# Side-chain replacements in a nanobody against a Bradyrhizobium DUF7683 protein

The starting design was a 126-residue nanobody (VHH), modelled with all three CDR loops against a DUF7683 domain-containing protein from an unclassified Bradyrhizobium. All structures and effects described here were computed, not measured, and rest on how a predicted interface was rated.

Target sequence (possibly one domain of the protein): MNAAHRLVGYDRQTELEKFEVAIPQRFLGEIRNVVRFDRDDPKATGCYQLTSEQARRIAGMVHRDRLPNGLDFFFEAYAANLDY

Starting design: QVQLQESGGGLVAAGGSLRLSCAASGNTRRILLTGWYRQAPGKERELVASIFRGGNTAYADSVKGRFTISRDNAKNTVYLAMASLKPEDTAVYYCAAIQNKQYVNGFAPESEYDYWGQGTQVTVSS

Numbering runs sequentially along each chain, without an antibody scheme. In CDR1, Arg29 hydrogen-bonded to the backbone of target Arg12 and Gln13, Arg30 formed a salt bridge with target Asp72, and Leu32 lay against target Phe74. In CDR2, Phe52 rested on target Cys47, Arg53 paired with target Glu15, and Asn56 bonded to the backbone of target Ala77 and Ala79. In CDR3, Gln102 and Val104 made main-chain hydrogen bonds with target Gln49 and Cys47, while Tyr103 sat among target Asp38, Asp41 and Tyr48.

Each mutant was built on and compared with the working design, the best obtained up to that point. All replacements were in the binder.

## F52Y+K101R+Q102G

The modelled interaction became far weaker, and the mutant was discarded. The replacements added a hydroxyl to the ring on target Cys47 and altered two residues beside target Gln49. No reliable pose emerged, so the loss could not be traced to a contact.

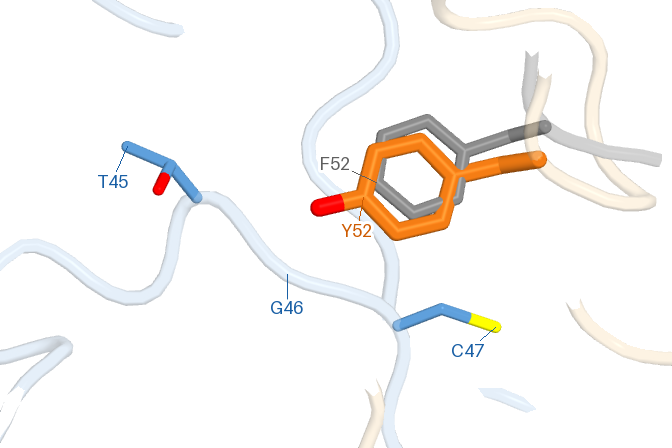
F52Y near target Thr45, Gly46 and Cys47, with the old side chain in gray, the new one in orange and target residues in blue. These views use one predicted model apiece and draw its polar contacts as dashes; the discussion ignores those that don't recur across predictions.

## R30H+R53L+V104F

This mutant had a much weaker predicted interaction and could not be placed with confidence. It lacked the arginines that had paired with target Asp72 and Glu15, and carried a bulkier residue where the backbone had met target Cys47. Any of these changes could have contributed.

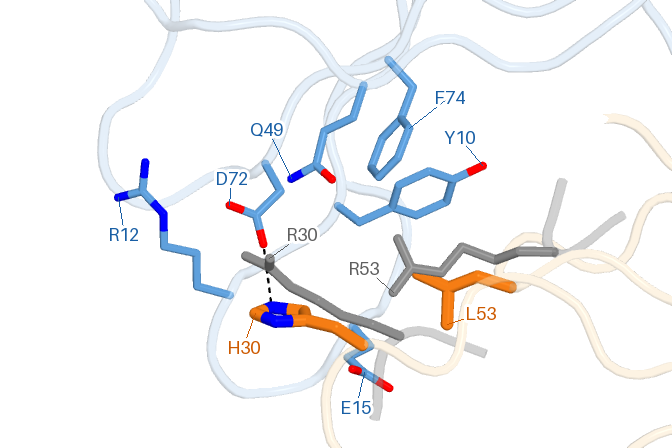
R30H and R53L with target Tyr10, Glu15, Asp72 and Phe74.

## L32Y+G54Y+Y103F

A large weakening of the modelled interaction followed, leaving the pose uncertain. Leu32 had touched target Phe74, and the Gly54 backbone had bonded to target Arg6, so tyrosines may have crowded these sites. Phe103 also lacked the hydroxyl suited to bonding with target Asp41.

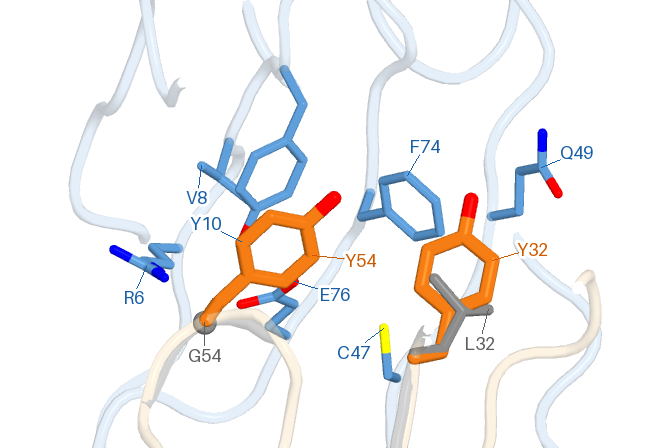
G54Y and L32Y, laid onto the earlier design's pose, with target Arg6, Tyr10 and Phe74.

## F52Y+Q102G

The computed interaction was far weaker. With Lys101 left intact, these replacements opposite target Cys47 and Gln49 were enough to deprive the starting design of a dependable pose. Their separate effects were not resolved.

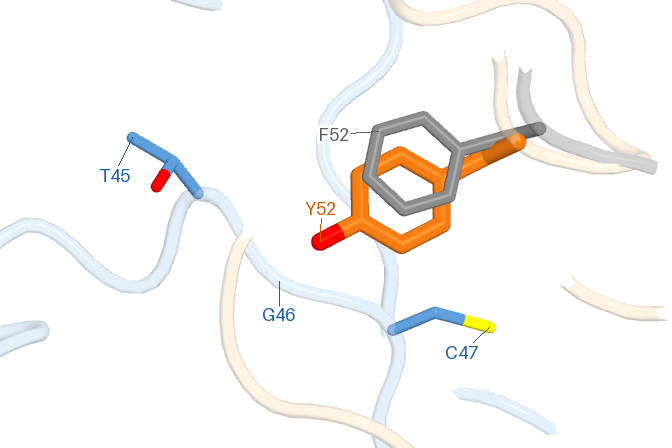
F52Y beside target Thr45, Gly46 and Cys47.

## R29S+R53L+A108N

These replacements greatly weakened the modelled interaction, and the starting design remained the working design. Serine was probably too short to reach the target backbone as Arg29 had, and leucine could not form a salt bridge with target Glu15. Ala108 had made no lasting contact. Without a credible pose, the cause stayed open.

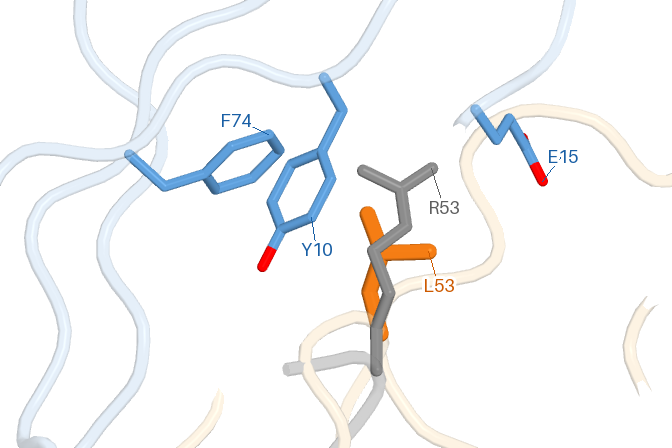
R53L with target Tyr10, Glu15 and Phe74.

## R53L+K101R+G106L

The modelled interaction grew stronger, and this mutant became the working design. Leu53 gave up the salt bridge but packed against target Tyr10 and Glu15, suggesting that nonpolar contact could serve here. Arg101, like the lysine, only grazed target Gln49, and residue 106 made no consistent contact before or after.

Elsewhere, Phe52 gained packing on target Phe74 and Glu76, and Tyr103 on target Gly46. Hydrogen bonds from Asn56 to target Ala79 and from Tyr103 to target Asp41 were lost. The gain could not be assigned to any one replacement.

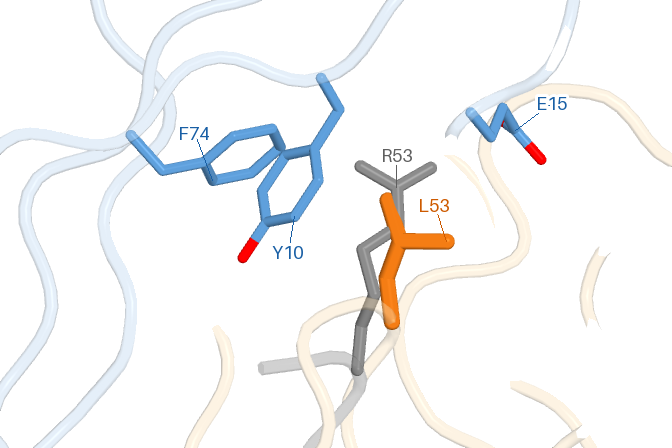
R53L with target Tyr10, Glu15 and Phe74.

## N56V

Valine at position 56 made the predicted interaction weaker. Asn56 had hydrogen-bonded to the backbone of target Ala77, whereas Val56 leaned on target Tyr78. Although Arg30 gained a bond to target Gln49, the result suggested that this stretch of target backbone was better served by a polar partner.

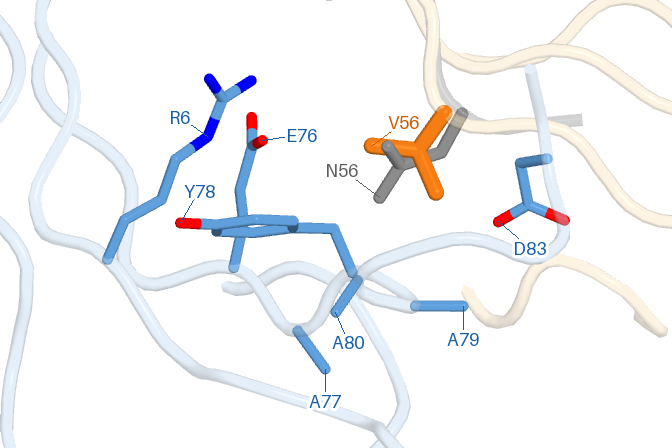
N56V near target Ala77, Tyr78 and Ala79.

## Y103Q+L106E

The modelled interaction weakened sharply, and no trustworthy pose remained. Tyr103 had spread its ring against target Asp38, Asp41, Gly46 and Tyr48, a surface that glutamine would probably cover poorly. Leu106 had no regular contact, but an effect of the new charge could not be excluded.

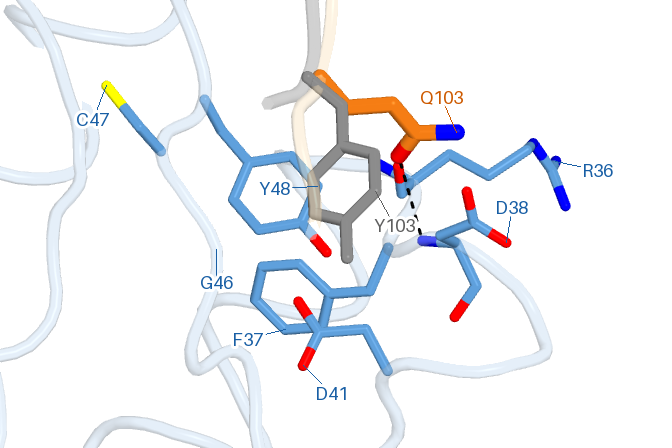
Y103Q among target Asp38, Asp41, Gly46 and Tyr48.

## R101N

With Asn101, the computed interaction was weaker. Both arginine and asparagine merely brushed target Gln49, so the contacts did not explain the difference.

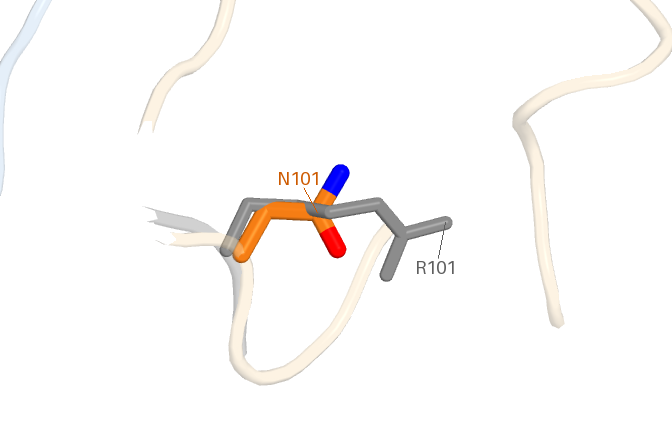
R101N, with no target residue close enough to be drawn.

## T57A+Q102G

This pair strengthened the modelled interaction and was carried forward. Ala57 lost the marginal contact of threonine with target Leu82. Gly102 kept the main-chain hydrogen bond to target Gln49, which requires no side chain.

Other contacts were rearranged. Arg30 gained a bond to target Gln49, and Phe52 exchanged target Phe74 and Glu76 for Gly46. Arg29 lost its bond to the backbone of target Arg12 and came near that residue's positive charge. Q102G, earlier part of two much weaker predictions, was thus acceptable here, although its own contribution was not isolated.

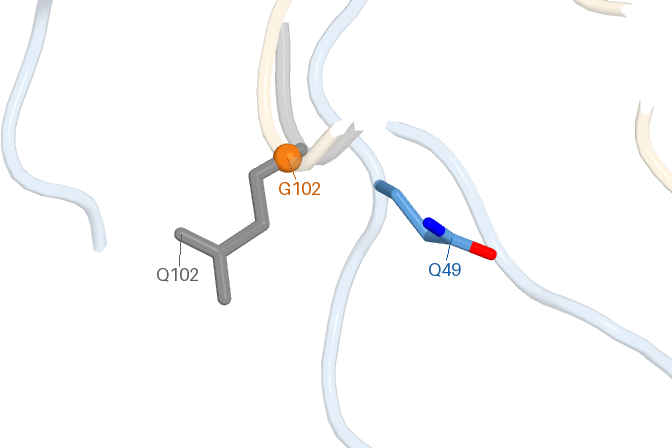
Q102G opposite target Gln49.

## R101K+Y103Q

The predicted interaction became much weaker, and the binder could not be positioned reliably. Arg101 had bonded to target Gln49 through its backbone, which lysine could also do in principle. Loss of the Tyr103 ring, shared with Y103Q+L106E, was therefore the likelier cause.

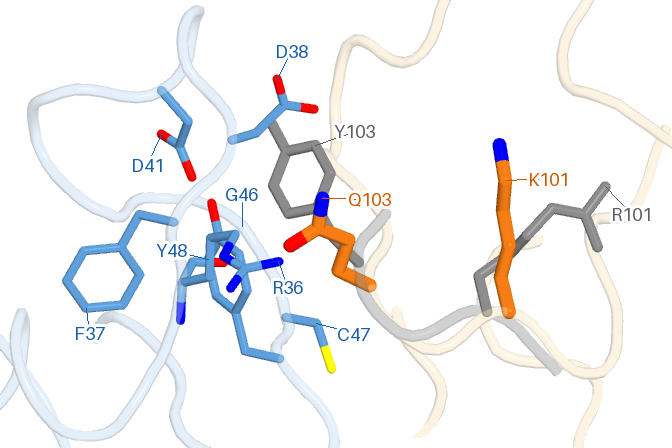
Y103Q and R101K with target Asp38, Asp41, Gly46 and Tyr48.

## R29I+F52Y+N56E

Together these replacements left the modelled interaction far weaker. Ile29 touched target Glu15 but lacked the salt bridge that Arg29 now made with target Asp72. Tyr52 retained target Cys47 but not Gly46. Glu56 bonded to the backbone of target Ala79 instead of Ala77 and lost contact with target Leu82.

Packing of Leu53 on target Phe74 and of framework Asn73 on target Glu15 also disappeared. The lost salt bridge was one plausible cause among several.

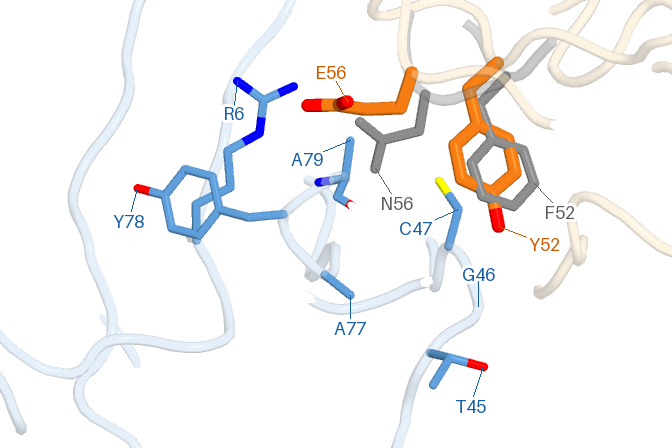
N56E and F52Y with target Gly46, Cys47, Ala77 and Ala79.

## F52Y

On its own, F52Y left the modelled interaction essentially unchanged, and Phe52 was kept. Tyrosine covered target Gly46 and Cys47 just as phenylalanine had. This pointed to R29I, N56E or the combination as the source of the preceding loss. Tyr52 and Gly102 had been very unfavorable together in the starting design, so their effect evidently depended on the surrounding sequence.

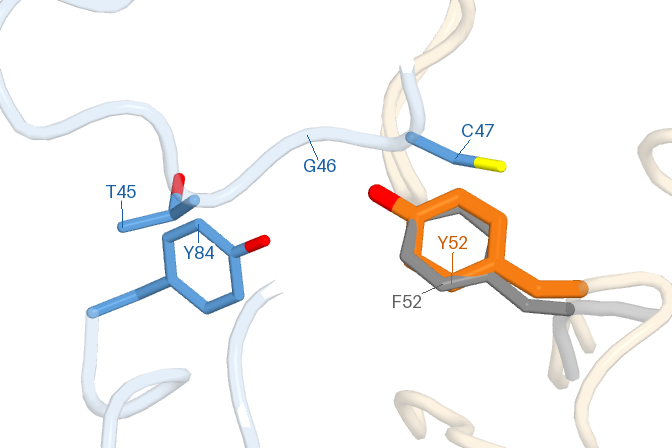
F52Y near target Thr45, Gly46, Cys47 and Tyr84.

## Y103S

Serine at position 103 gave a far weaker computed interaction. It still touched target Tyr48 and bonded to the backbone of target Gln49, but no longer packed on Asp38, Asp41 or Gly46. The pose shifted, and Arg29 lost its salt bridge with target Asp72. This single replacement suggested that the large ring helped to set the orientation of the whole binder.

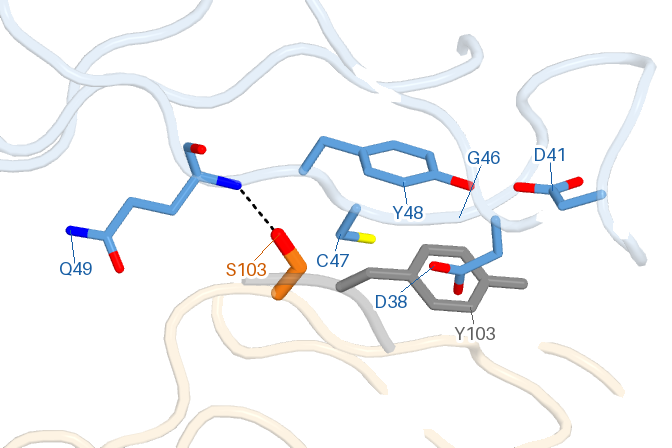
Y103S among target Asp38, Asp41, Gly46, Tyr48 and Gln49.

## A108M

The modelled interaction became stronger, and Met108 joined the working design. Neither alanine nor methionine at this CDR3 position touched the target consistently, so the contacts offered no explanation. An indirect effect on the loop's shape was possible but not shown.

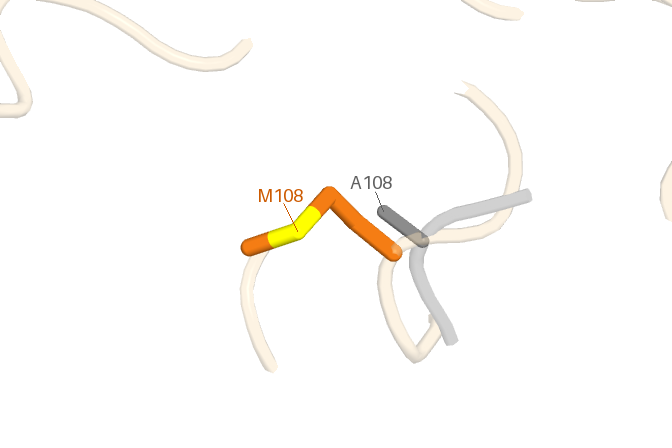
A108M, with no target residue near enough to appear.

## A57E+R101K+G102Q

A weaker predicted interaction resulted, and the mutant was set aside. Glu57, like alanine, had no stable partner, while Lys101 and Gln102 preserved the backbone bonds to target Gln49. Two of the replacements restored starting residues, but the unchanged contacts did not reveal which of the three mattered.

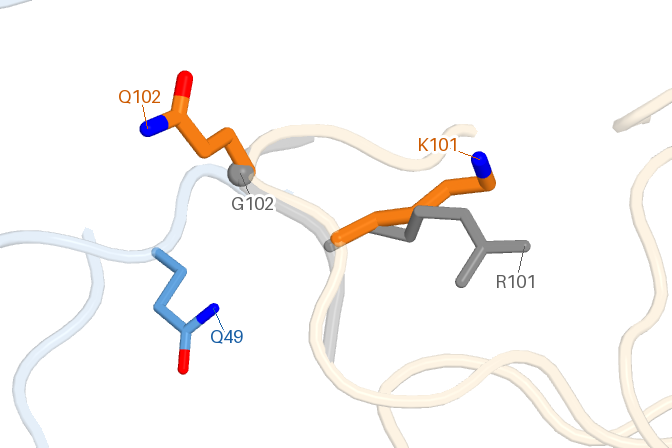
G102Q and R101K beside target Gln49.

## F52M

Methionine made no appreciable difference to the modelled interaction and was not adopted. It lay on target Gly46 and Cys47 as Phe52 had, implying that a sizeable hydrophobic side chain sufficed without an aromatic ring.

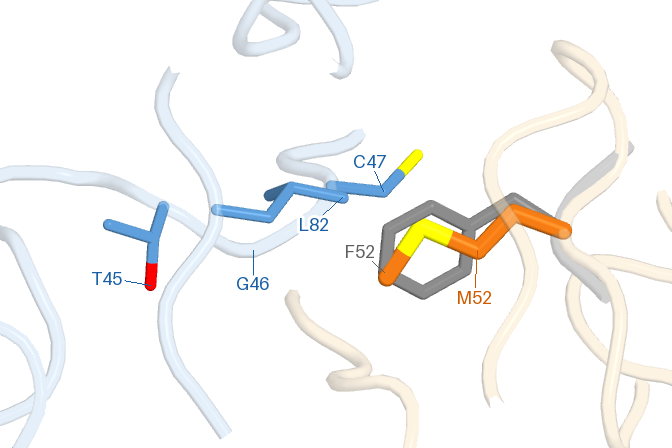
F52M near target Thr45, Gly46, Cys47 and Leu82.

## T28L+R29N

The computed interaction was much weaker with this pair. Residue 28 stayed at the fringe of target Glu15. Asn29 only skimmed target Arg12, Glu15 and Asp72, where arginine had packed on Arg12 and paired with Asp72. Leu53 also lost target Phe74, and Asn100 and Arg101 lost their bonds to target Gln49. Removal of the long, charged side chain seemed the likelier cause, though it was not tested alone.

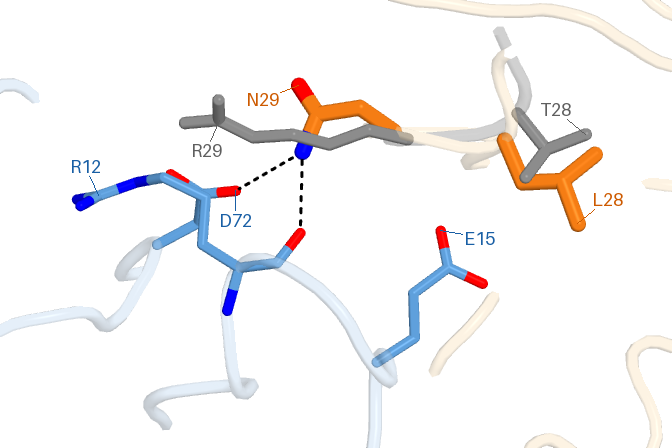
R29N and T28L with target Arg12, Glu15 and Asp72.

## R53L+T57A+K101R+Q102G+G106L+A108M

The best design was the working design reached with A108M, which carried these six replacements. Its modelled interaction was far stronger than that of the starting design, and its interface was predicted with confidence.

Final design: QVQLQESGGGLVAAGGSLRLSCAASGNTRRILLTGWYRQAPGKERELVASIFLGGNAAYADSVKGRFTISRDNAKNTVYLAMASLKPEDTAVYYCAAIQNRGYVNLFMPESEYDYWGQGTQVTVSS

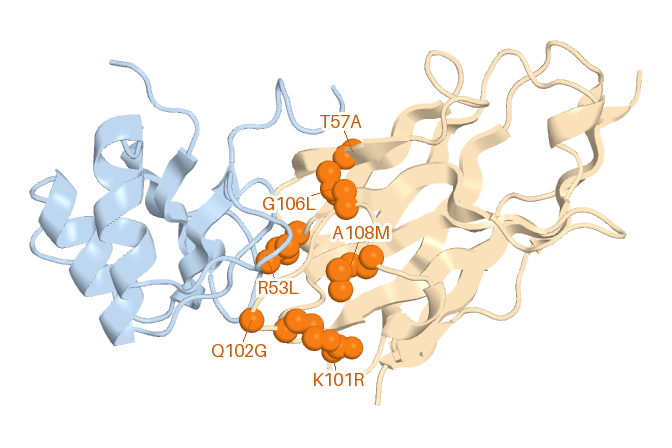
The whole final complex, with the target in pale blue, the binder in pale orange and side chains that differ from the start as orange spheres.

The predictions favored a CDR3 whose backbone at positions 101, 102 and 104 bonded to target Gln49 and Cys47, with a large aromatic residue, Tyr103, against target Asp38, Asp41, Gly46 and Tyr48. In CDR1 they favored the long, positive Arg29, which reached target Asp72 despite the nearby charge of target Arg12. Every mutant lacking it fared much worse, although each had other replacements too.

In CDR2, polar Asn56 was preferred to valine beside the backbone of target Ala77. Nonpolar Leu53 was accommodated on target Tyr10, Glu15 and Phe74, and position 52 accepted phenylalanine, tyrosine or methionine in the later designs. Arg101 was favored over asparagine and Met108 over alanine, for reasons the contacts did not show.

On these predictions, the changes to avoid were a smaller polar residue at 103, a shorter uncharged one at 29, and loss of the hydrogen-bonding side chain at 56.